The target is a lysozyme from Klebsiella.

Target sequence: CRKTPYYCPAGVLTVGIGSTSKVENRQYVEGEIAERWVNDLIRAEKCTNREFNGAAAPQKVFESMTDGTFNVGCTGLGWYTNGKGQKVRTTLWRHAQAGNWRGVCERLTDFVNSGGKRLQGLVNRREEFKAWCLSDPALKGAK

Starting minibinder sequence: NAKMIAEITSLEQLKKLARHAAQTLIMIMNGVDELSEEELELAERISEMMVEIYLKKMEEEEKQ

In silico complex, binder last:
Amino acid sequence: CRKTPYYCPAGVLTVGIGSTSKVENRQYVEGEIAERWVNDLIRAEKCTNREFNGAAAPQKVFESMTDGTFNVGCTGLGWYTNGKGQKVRTTLWRHAQAGNWRGVCERLTDFVNSGGKRLQGLVNRREEFKAWCLSDPALKGAK
Amino acid sequence: NAKMIAEITSLEQLKKLARHAAQTLIMIMNGVDELSEEELELAERISEMMVEIYLKKMEEEEKQ
Repeated sequence: CRKTPYYCPAGVLTVGIGSTSKVENRQYVEGEIAERWVNDLIRAEKCTNREFNGAAAPQKVFESMTDGTFNVGCTGLGWYTNGKGQKVRTTLWRHAQAGNWRGVCERLTDFVNSGGKRLQGLVNRREEFKAWCLSDPALKGAK
Repeated sequence: NAKMIAEITSLEQLKKLARHAAQTLIMIMNGVDELSEEELELAERISEMMVEIYLKKMEEEEKQ
């Protein structure tokens, strides 16, 4: 949906959960939701590989960045607008290009909402994925 | 730990991602902050479909 920062499969028929008239209709809608989510997840994986050096990343770091590209957006994770109005790369992106995977993990919490109650879930998710990211065995000896 | 193209390969993490996504989607669609037991069951069904579809697409790509 255009009004939420979370994933919302635009155009998916909403049948009112628990109010569908037939089981067949409910299963069809559920399948469309799942298919759309999978396509969007794959798109996020491609962004992580293309923009964030994903193929070189330890697995848990890759997954954490992909969660970020899915929920914040490929552009949102990779770019910000500086004080001069110029679009520049984020610190997280610079760490990913340098292979500084601990730096990537530490910066995941920089990507909090710009307002509204619905973005609290993003804050909680960012912290969960930061912890997941830092738990990668490849980072155990990186300090 | 270089990979040519990275994908989500941890089944446990994939299931977690799918479950969180399905629950979040239902919260948004129904306008609620907490899910009822019925809504949690729906989220679980959707998340199972998400995992199945993702894995099938990955298998199909491997065959090509």

Every structure and outcome here is a computed prediction, not a measurement.

Trial 1 makes the binder substitutions p.Lys3Ile and p.Ala6Tyr. The predicted verdict is a roughly equivalent binder. In the opening loop, Ala6 has a backbone hydrogen bond to target Asn49 and rests on target Phe62. Tyrosine trades that bond for contact with target Ala55, while Ile3 only grazes target Asn49. The starting design remains the parent sequence.

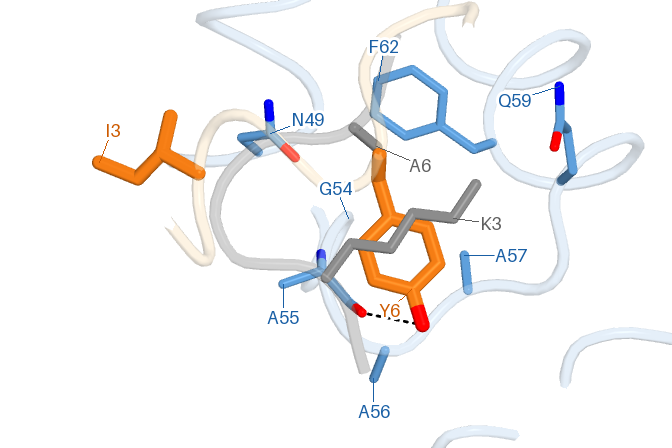
p.Lys3Ile and p.Ala6Tyr near target Asn49, Ala55 and Phe62, with old side chains gray, new ones orange and target residues blue. These views use one predicted model apiece and draw its polar contacts as dashes; some don't hold up in repeat predictions, and the text doesn't count them.

In trial 2, the p.Gly31Ile and p.Met50Arg variant, set against the parent sequence, is predicted to bind far more weakly. Loop residue Gly31 has no lasting contact, but Met50, on helix 2, lies against target Ala34 and Trp37. The variant cannot be placed reliably. A charge on that nonpolar patch is a plausible cause, though neither substitution is isolated.

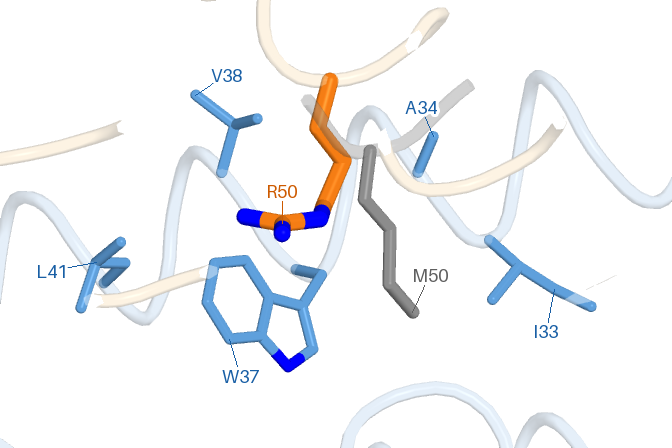
p.Met50Arg beside target Ala34 and Trp37.

Trial 3 brings p.Leu17Pro and p.Glu38Gln, and predicted binding moves downward. Leu17, on helix 1, presses against target Phe129; proline merely brushes target Trp37, and the binder shifts. Position 38 makes no steady contact either way, so lost packing and proline's tendency to break helices are the likelier explanations.

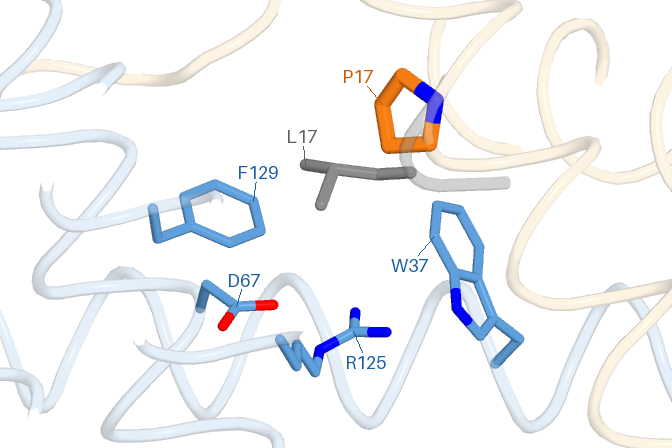
p.Leu17Pro with target Trp37 and Phe129.

For trial 4, p.Met50Trp, the computed verdict is an impaired binder. Tryptophan gives up target Ala34, reaches target Val38 and Leu41, and hydrogen-bonds to the backbone of target Trp37. Yet the binder moves, and its Ala21 loses target Trp37. The large ring may fit only by displacing the rest of the interface.

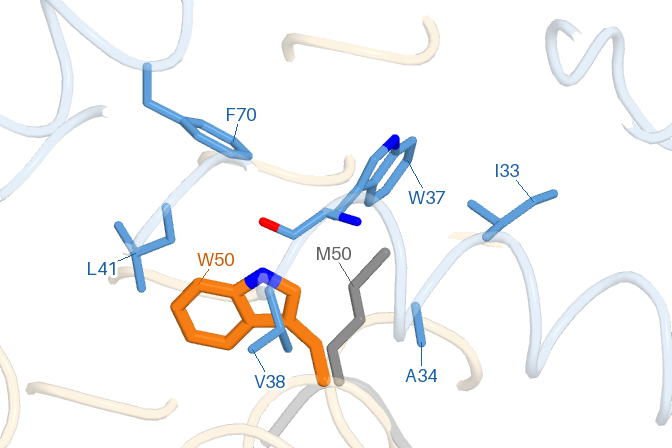
p.Met50Trp among target Ala34, Trp37, Val38 and Leu41.

Trial 5's p.Tyr54Phe variant is a weaker predicted binder than the parent sequence. Both rings, on helix 2, contact target Val38, Leu41, Ile42 and Glu45, but only tyrosine has the hydroxyl that hydrogen-bonds to that glutamate. With the packing preserved, the missing bond probably explains the loss.

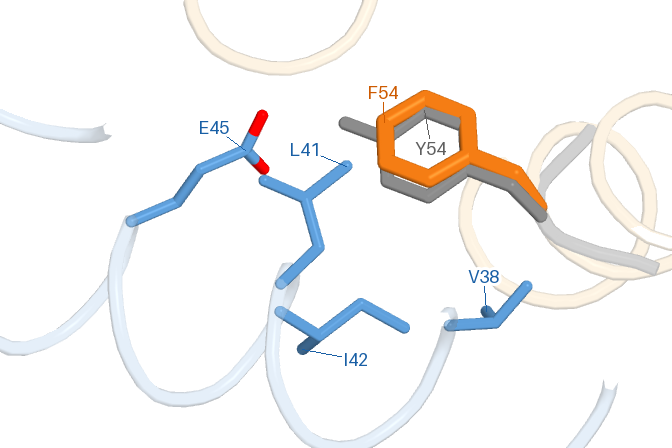
p.Tyr54Phe with target Val38, Leu41, Ile42 and Glu45.

With p.Ala2Glu and p.Gln13Asp in trial 6, modelled binding goes up. Position 2 has no steady partner before or after. On helix 1, Asp13 keeps glutamine's contact with target Trp132 and adds target Glu63, a like charge that hardly explains a gain. The benefit may lie elsewhere: binder Gln23 and Met27 now meet target Arg125 and Gly121, respectively, and binder Asp33 hydrogen-bonds to the backbone of target Gln120. Both substitutions enter the parent sequence.

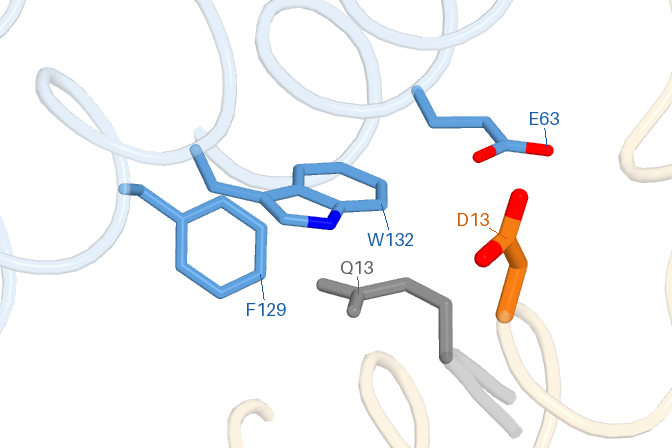
p.Gln13Asp near target Glu63 and Trp132.

Trial 7 combines p.Ala21Ile and p.Arg45His. The predicted verdict is an improved binder. On helix 1, Ala21 touches target Phe70, and the larger isoleucine also reaches target Leu41. On helix 2, Arg45 forms a salt bridge with target Glu30 but sits near target Arg26; histidine hydrogen-bonds to the same glutamate without that like-charge pairing. Fuller packing, less repulsion or both could help, and both substitutions are carried forward.

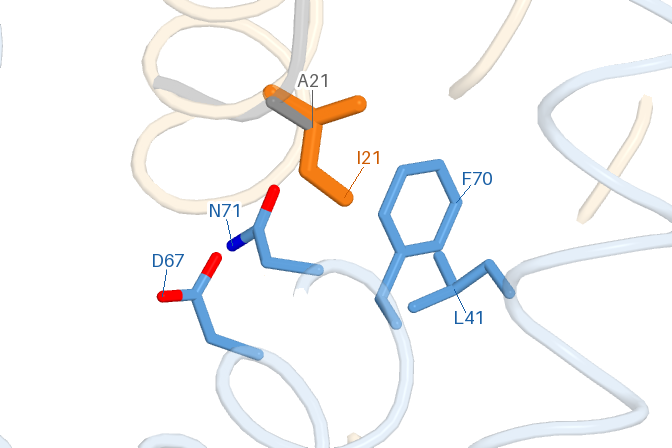
p.Ala21Ile with target Leu41 and Phe70.

Compared with this new parent sequence, trial 8's p.Lys57Arg variant is expected to bind about equally well. Either helix 2 side chain forms a salt bridge with target Glu35, hydrogen-bonds to target Asn39 and lies along target Val38 and Ile42. The two long, positive residues seem interchangeable, and lysine stays.

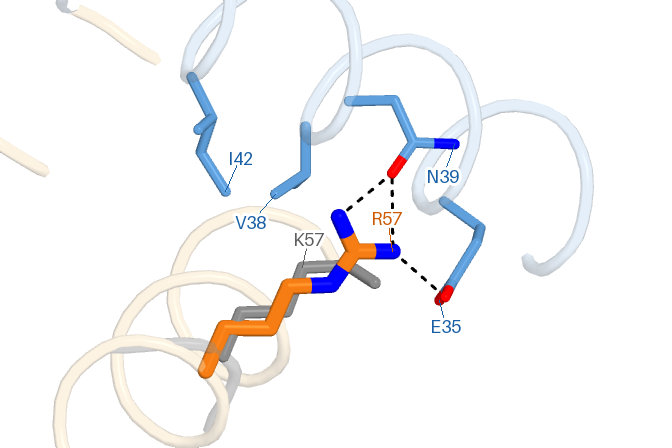
p.Lys57Arg with target Glu35, Val38, Asn39 and Ile42.

Trial 9 introduces p.Met27Phe and p.Asp33Pro, and predicted binding falls. On helix 1, Met27 contacts target Gly121, Leu122 and Arg125; phenylalanine swaps the arginine for target Leu119. In the adjoining loop, proline loses Asp33's contact with target Leu119 and its hydrogen bond to target Gln120. Either change could be responsible.

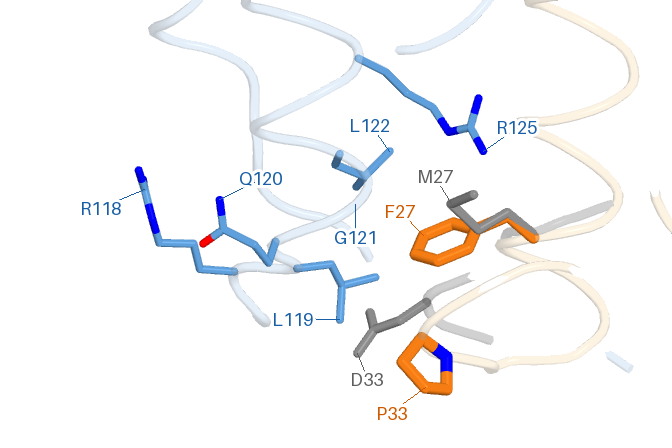
p.Met27Phe and p.Asp33Pro near target Leu119, Gln120 and Arg125.

Trial 10 pairs p.Glu7Ser with p.Met27Asn, and the modelled verdict is an impaired binder. Loop residue Glu7's backbone hydrogen bond to target Gln59 fades to a light touch. Asn27 hydrogen-bonds to target Arg125 but gives up methionine's packing, which a short polar side chain may be unable to replace. The two effects cannot be separated.

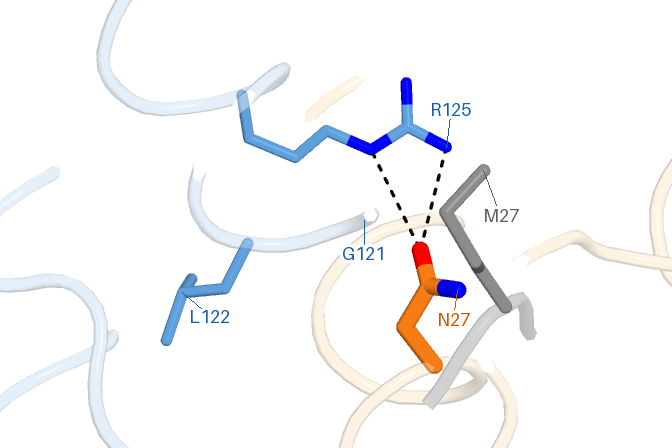
p.Met27Asn beside target Gly121, Leu122 and Arg125.

In trial 11, the p.Ala6Val and p.Asp13Trp variant is predicted to be a far weaker binder than the parent sequence. Val6 loses alanine's hold on target Asn49 and Phe62, while Trp13 keeps target Glu63 and Trp132 and adds target Phe129. Farther away, binder Met29 loses target Trp37, and binder Lys57 its bond to target Asn39. These scattered losses may outweigh the extra aromatic contact.

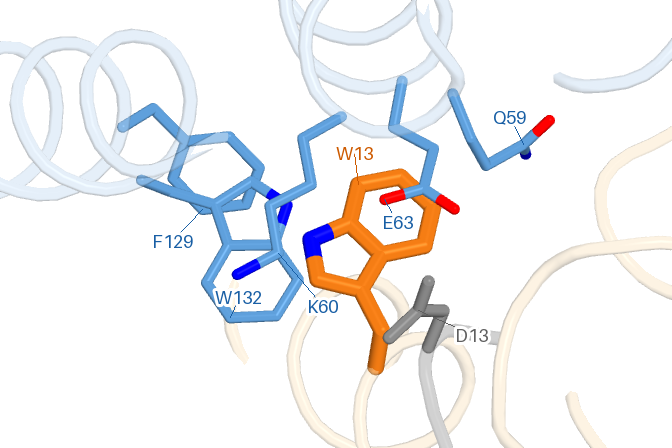
p.Asp13Trp among target Glu63, Phe129 and Trp132.

Trial 12 makes p.Ala6Arg and p.Leu25Thr, and computed binding stays about level. Arg6 leaves target Asn49 and Phe62 and only skims target Glu45. On helix 1, Thr25 retains leucine's contact with target Trp37 but not with target Phe70. New packing by binder Ile5 and Leu17 may compensate. The parent sequence is unchanged.

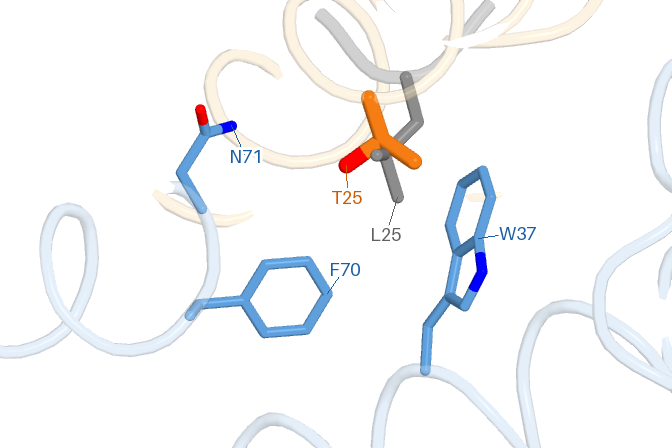
p.Leu25Thr with target Trp37 and Phe70.

For trial 13, p.Glu38Arg and p.Lys57Gln, the predicted verdict is an impaired binder. On helix 2, Glu38 rests against target Ile17, whereas arginine sits near the equally positive target Arg26. Gln57 keeps only target Ile42, losing lysine's salt bridge and hydrogen bond. Both substitutions plausibly worsen the charge match.

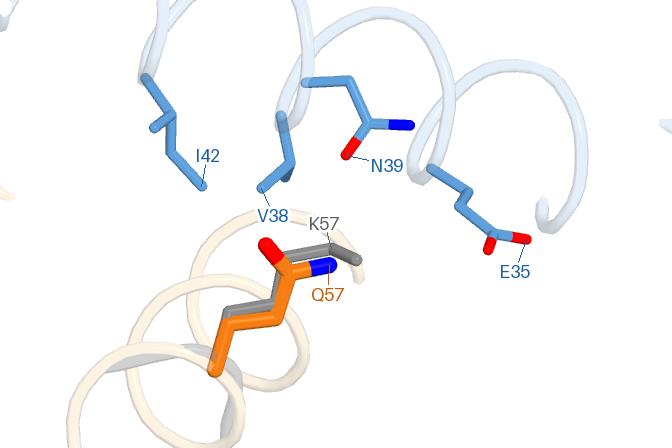
p.Lys57Gln near target Glu35, Asn39 and Ile42.

Set against the parent sequence, trial 14's p.Ala22Leu and p.Leu35Asp variant is expected to bind more weakly. Position 22, on helix 1, touches target Trp37 either way, and loop residue 35 turns a faint contact with target Arg125 into a salt bridge. These contacts do not explain the decline, although the binder shifts, perhaps to accommodate the bulkier Leu22.

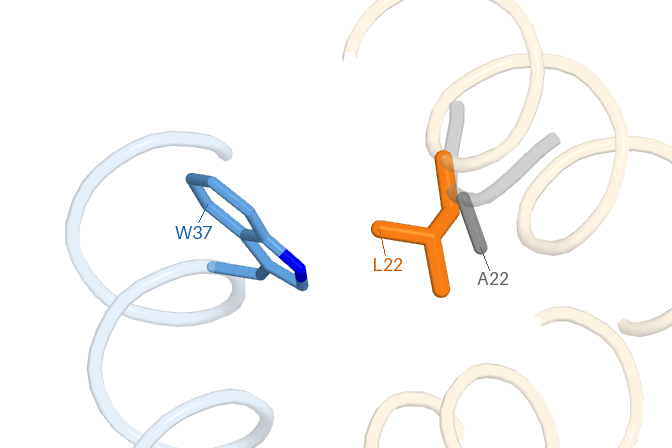
p.Ala22Leu beside target Trp37.

With p.Met50Tyr in trial 15, predicted binding drops sharply. Tyrosine keeps target Trp37 and Val38 but, like tryptophan, exchanges target Ala34 for target Leu41. Both rings fare poorly as single substitutions, suggesting that this site suits methionine's slim, flexible chain.

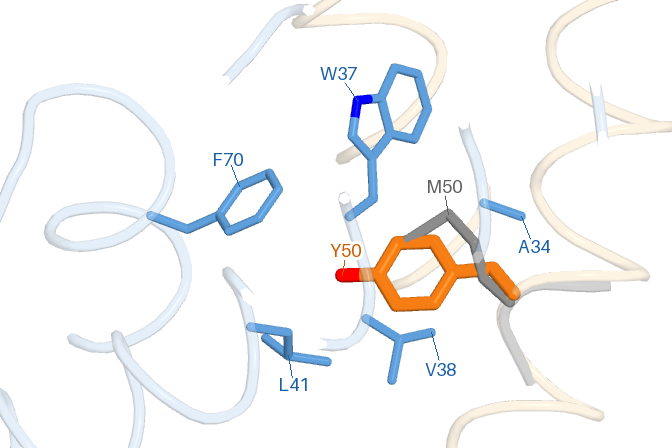
p.Met50Tyr among target Ala34, Trp37, Val38 and Leu41.

Trial 16 combines p.Asp13Lys and p.Gly31Phe. The computed verdict is a severely impaired binder. Lys13 leaves target Glu63 and Trp132 for target Gln59, and Phe31 reaches target Arg2, where glycine only grazed target Leu119. The binder shifts, with its Lys16 losing target Trp132 and its Leu17 losing target Asp67 and Phe129. Either substitution might be unseating helix 1.

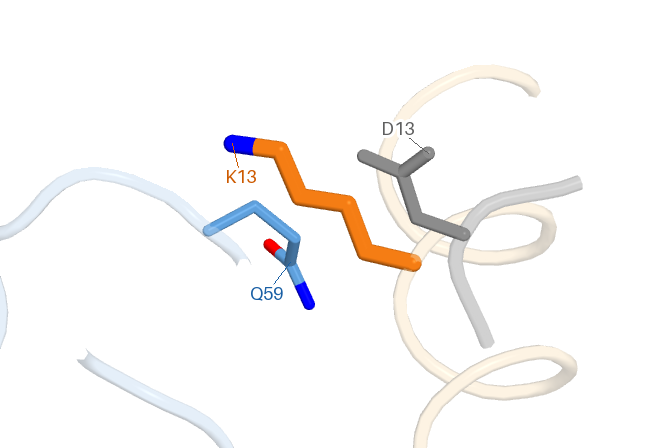
p.Asp13Lys near target Gln59, with the old binder overlaid on the new pose.

Trial 17's p.Thr9Asp variant is a stronger predicted binder than the parent sequence. This loop position goes from brushing target Gln59 to brushing target Lys60, whose positive charge may suit aspartate. So light a contact suggests a partly indirect benefit: binder Ile5 gains target Glu45 and Thr66, and target Glu63 now meets binder Leu17 instead of the like-charged Asp13. The substitution joins the parent sequence.

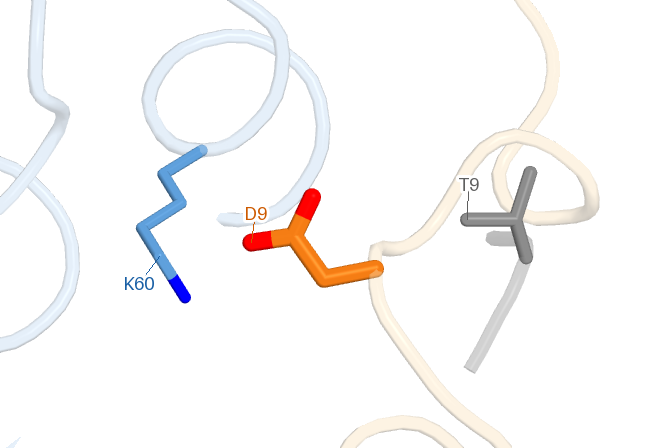
p.Thr9Asp near target Lys60, with the old binder overlaid on the new pose.

Trial 18 makes p.Ile46Leu and p.Met49Ile, and modelled binding heads downward. On helix 2, Leu46 keeps target Ile33 and Trp37 but trades target Ala34 for target Glu30. Ile49 meets target Ala34 in place of methionine's partners, target Glu30 and Gly31. Both positions remain hydrophobic, so shape probably matters at one or both.

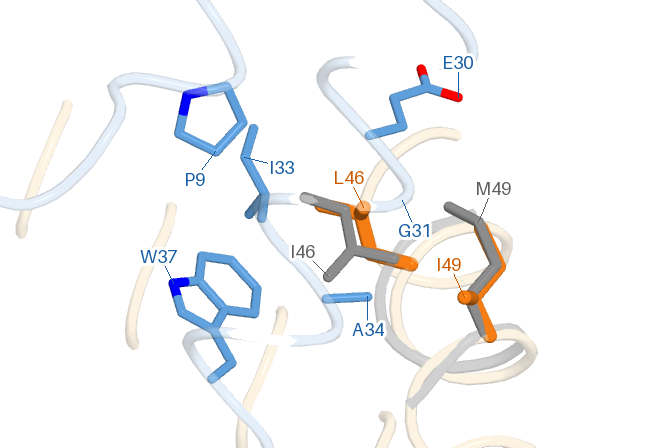
p.Ile46Leu and p.Met49Ile with target Glu30, Gly31, Ile33, Ala34 and Trp37.

The best design overall comes from trial 17. It carries p.Ala2Glu, p.Thr9Asp, p.Gln13Asp, p.Ala21Ile and p.Arg45His, has a confidently modelled interface, and is predicted to bind far better than the start.

Final sequence: NEKMIAEIDSLEDLKKLARHIAQTLIMIMNGVDELSEEELELAEHISEMMVEIYLKKMEEEEKQ

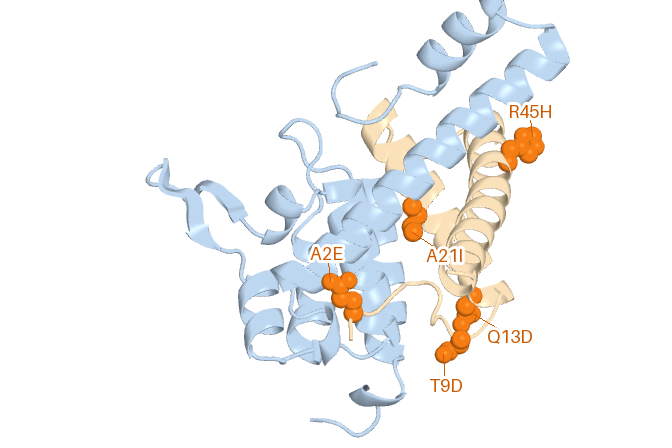
The final complex, with the target pale blue, the binder pale orange and side chains that differ from the start as orange spheres.

Against this lysozyme, the predictions favor a closely fitted hydrophobic face on both binder helices. On helix 1, Leu17 meets target Phe129, while Ile21 and Leu25 cover target Phe70, and Met27 lies against target Gly121 and Arg125. On helix 2, Ile46 and a flexible Met50 sit against target Ala34 and Trp37. The opening loop adds backbone hydrogen bonds and packing from Ile5.

Around that face, the predictions favor matched polar groups: a tyrosine hydroxyl at binder position 54 for target Glu45, lysine or arginine at 57 for target Glu35, and aspartates at 9 and 13 near target Lys60, with which Asp13 forms a salt bridge in the final model. They argue against bulky rings at binder position 50. Less certainly, because the substitutions come in pairs, they also disfavor arginine at 50, proline at 17 or 33, tryptophan or lysine at 13, and positive charge close to target Arg26.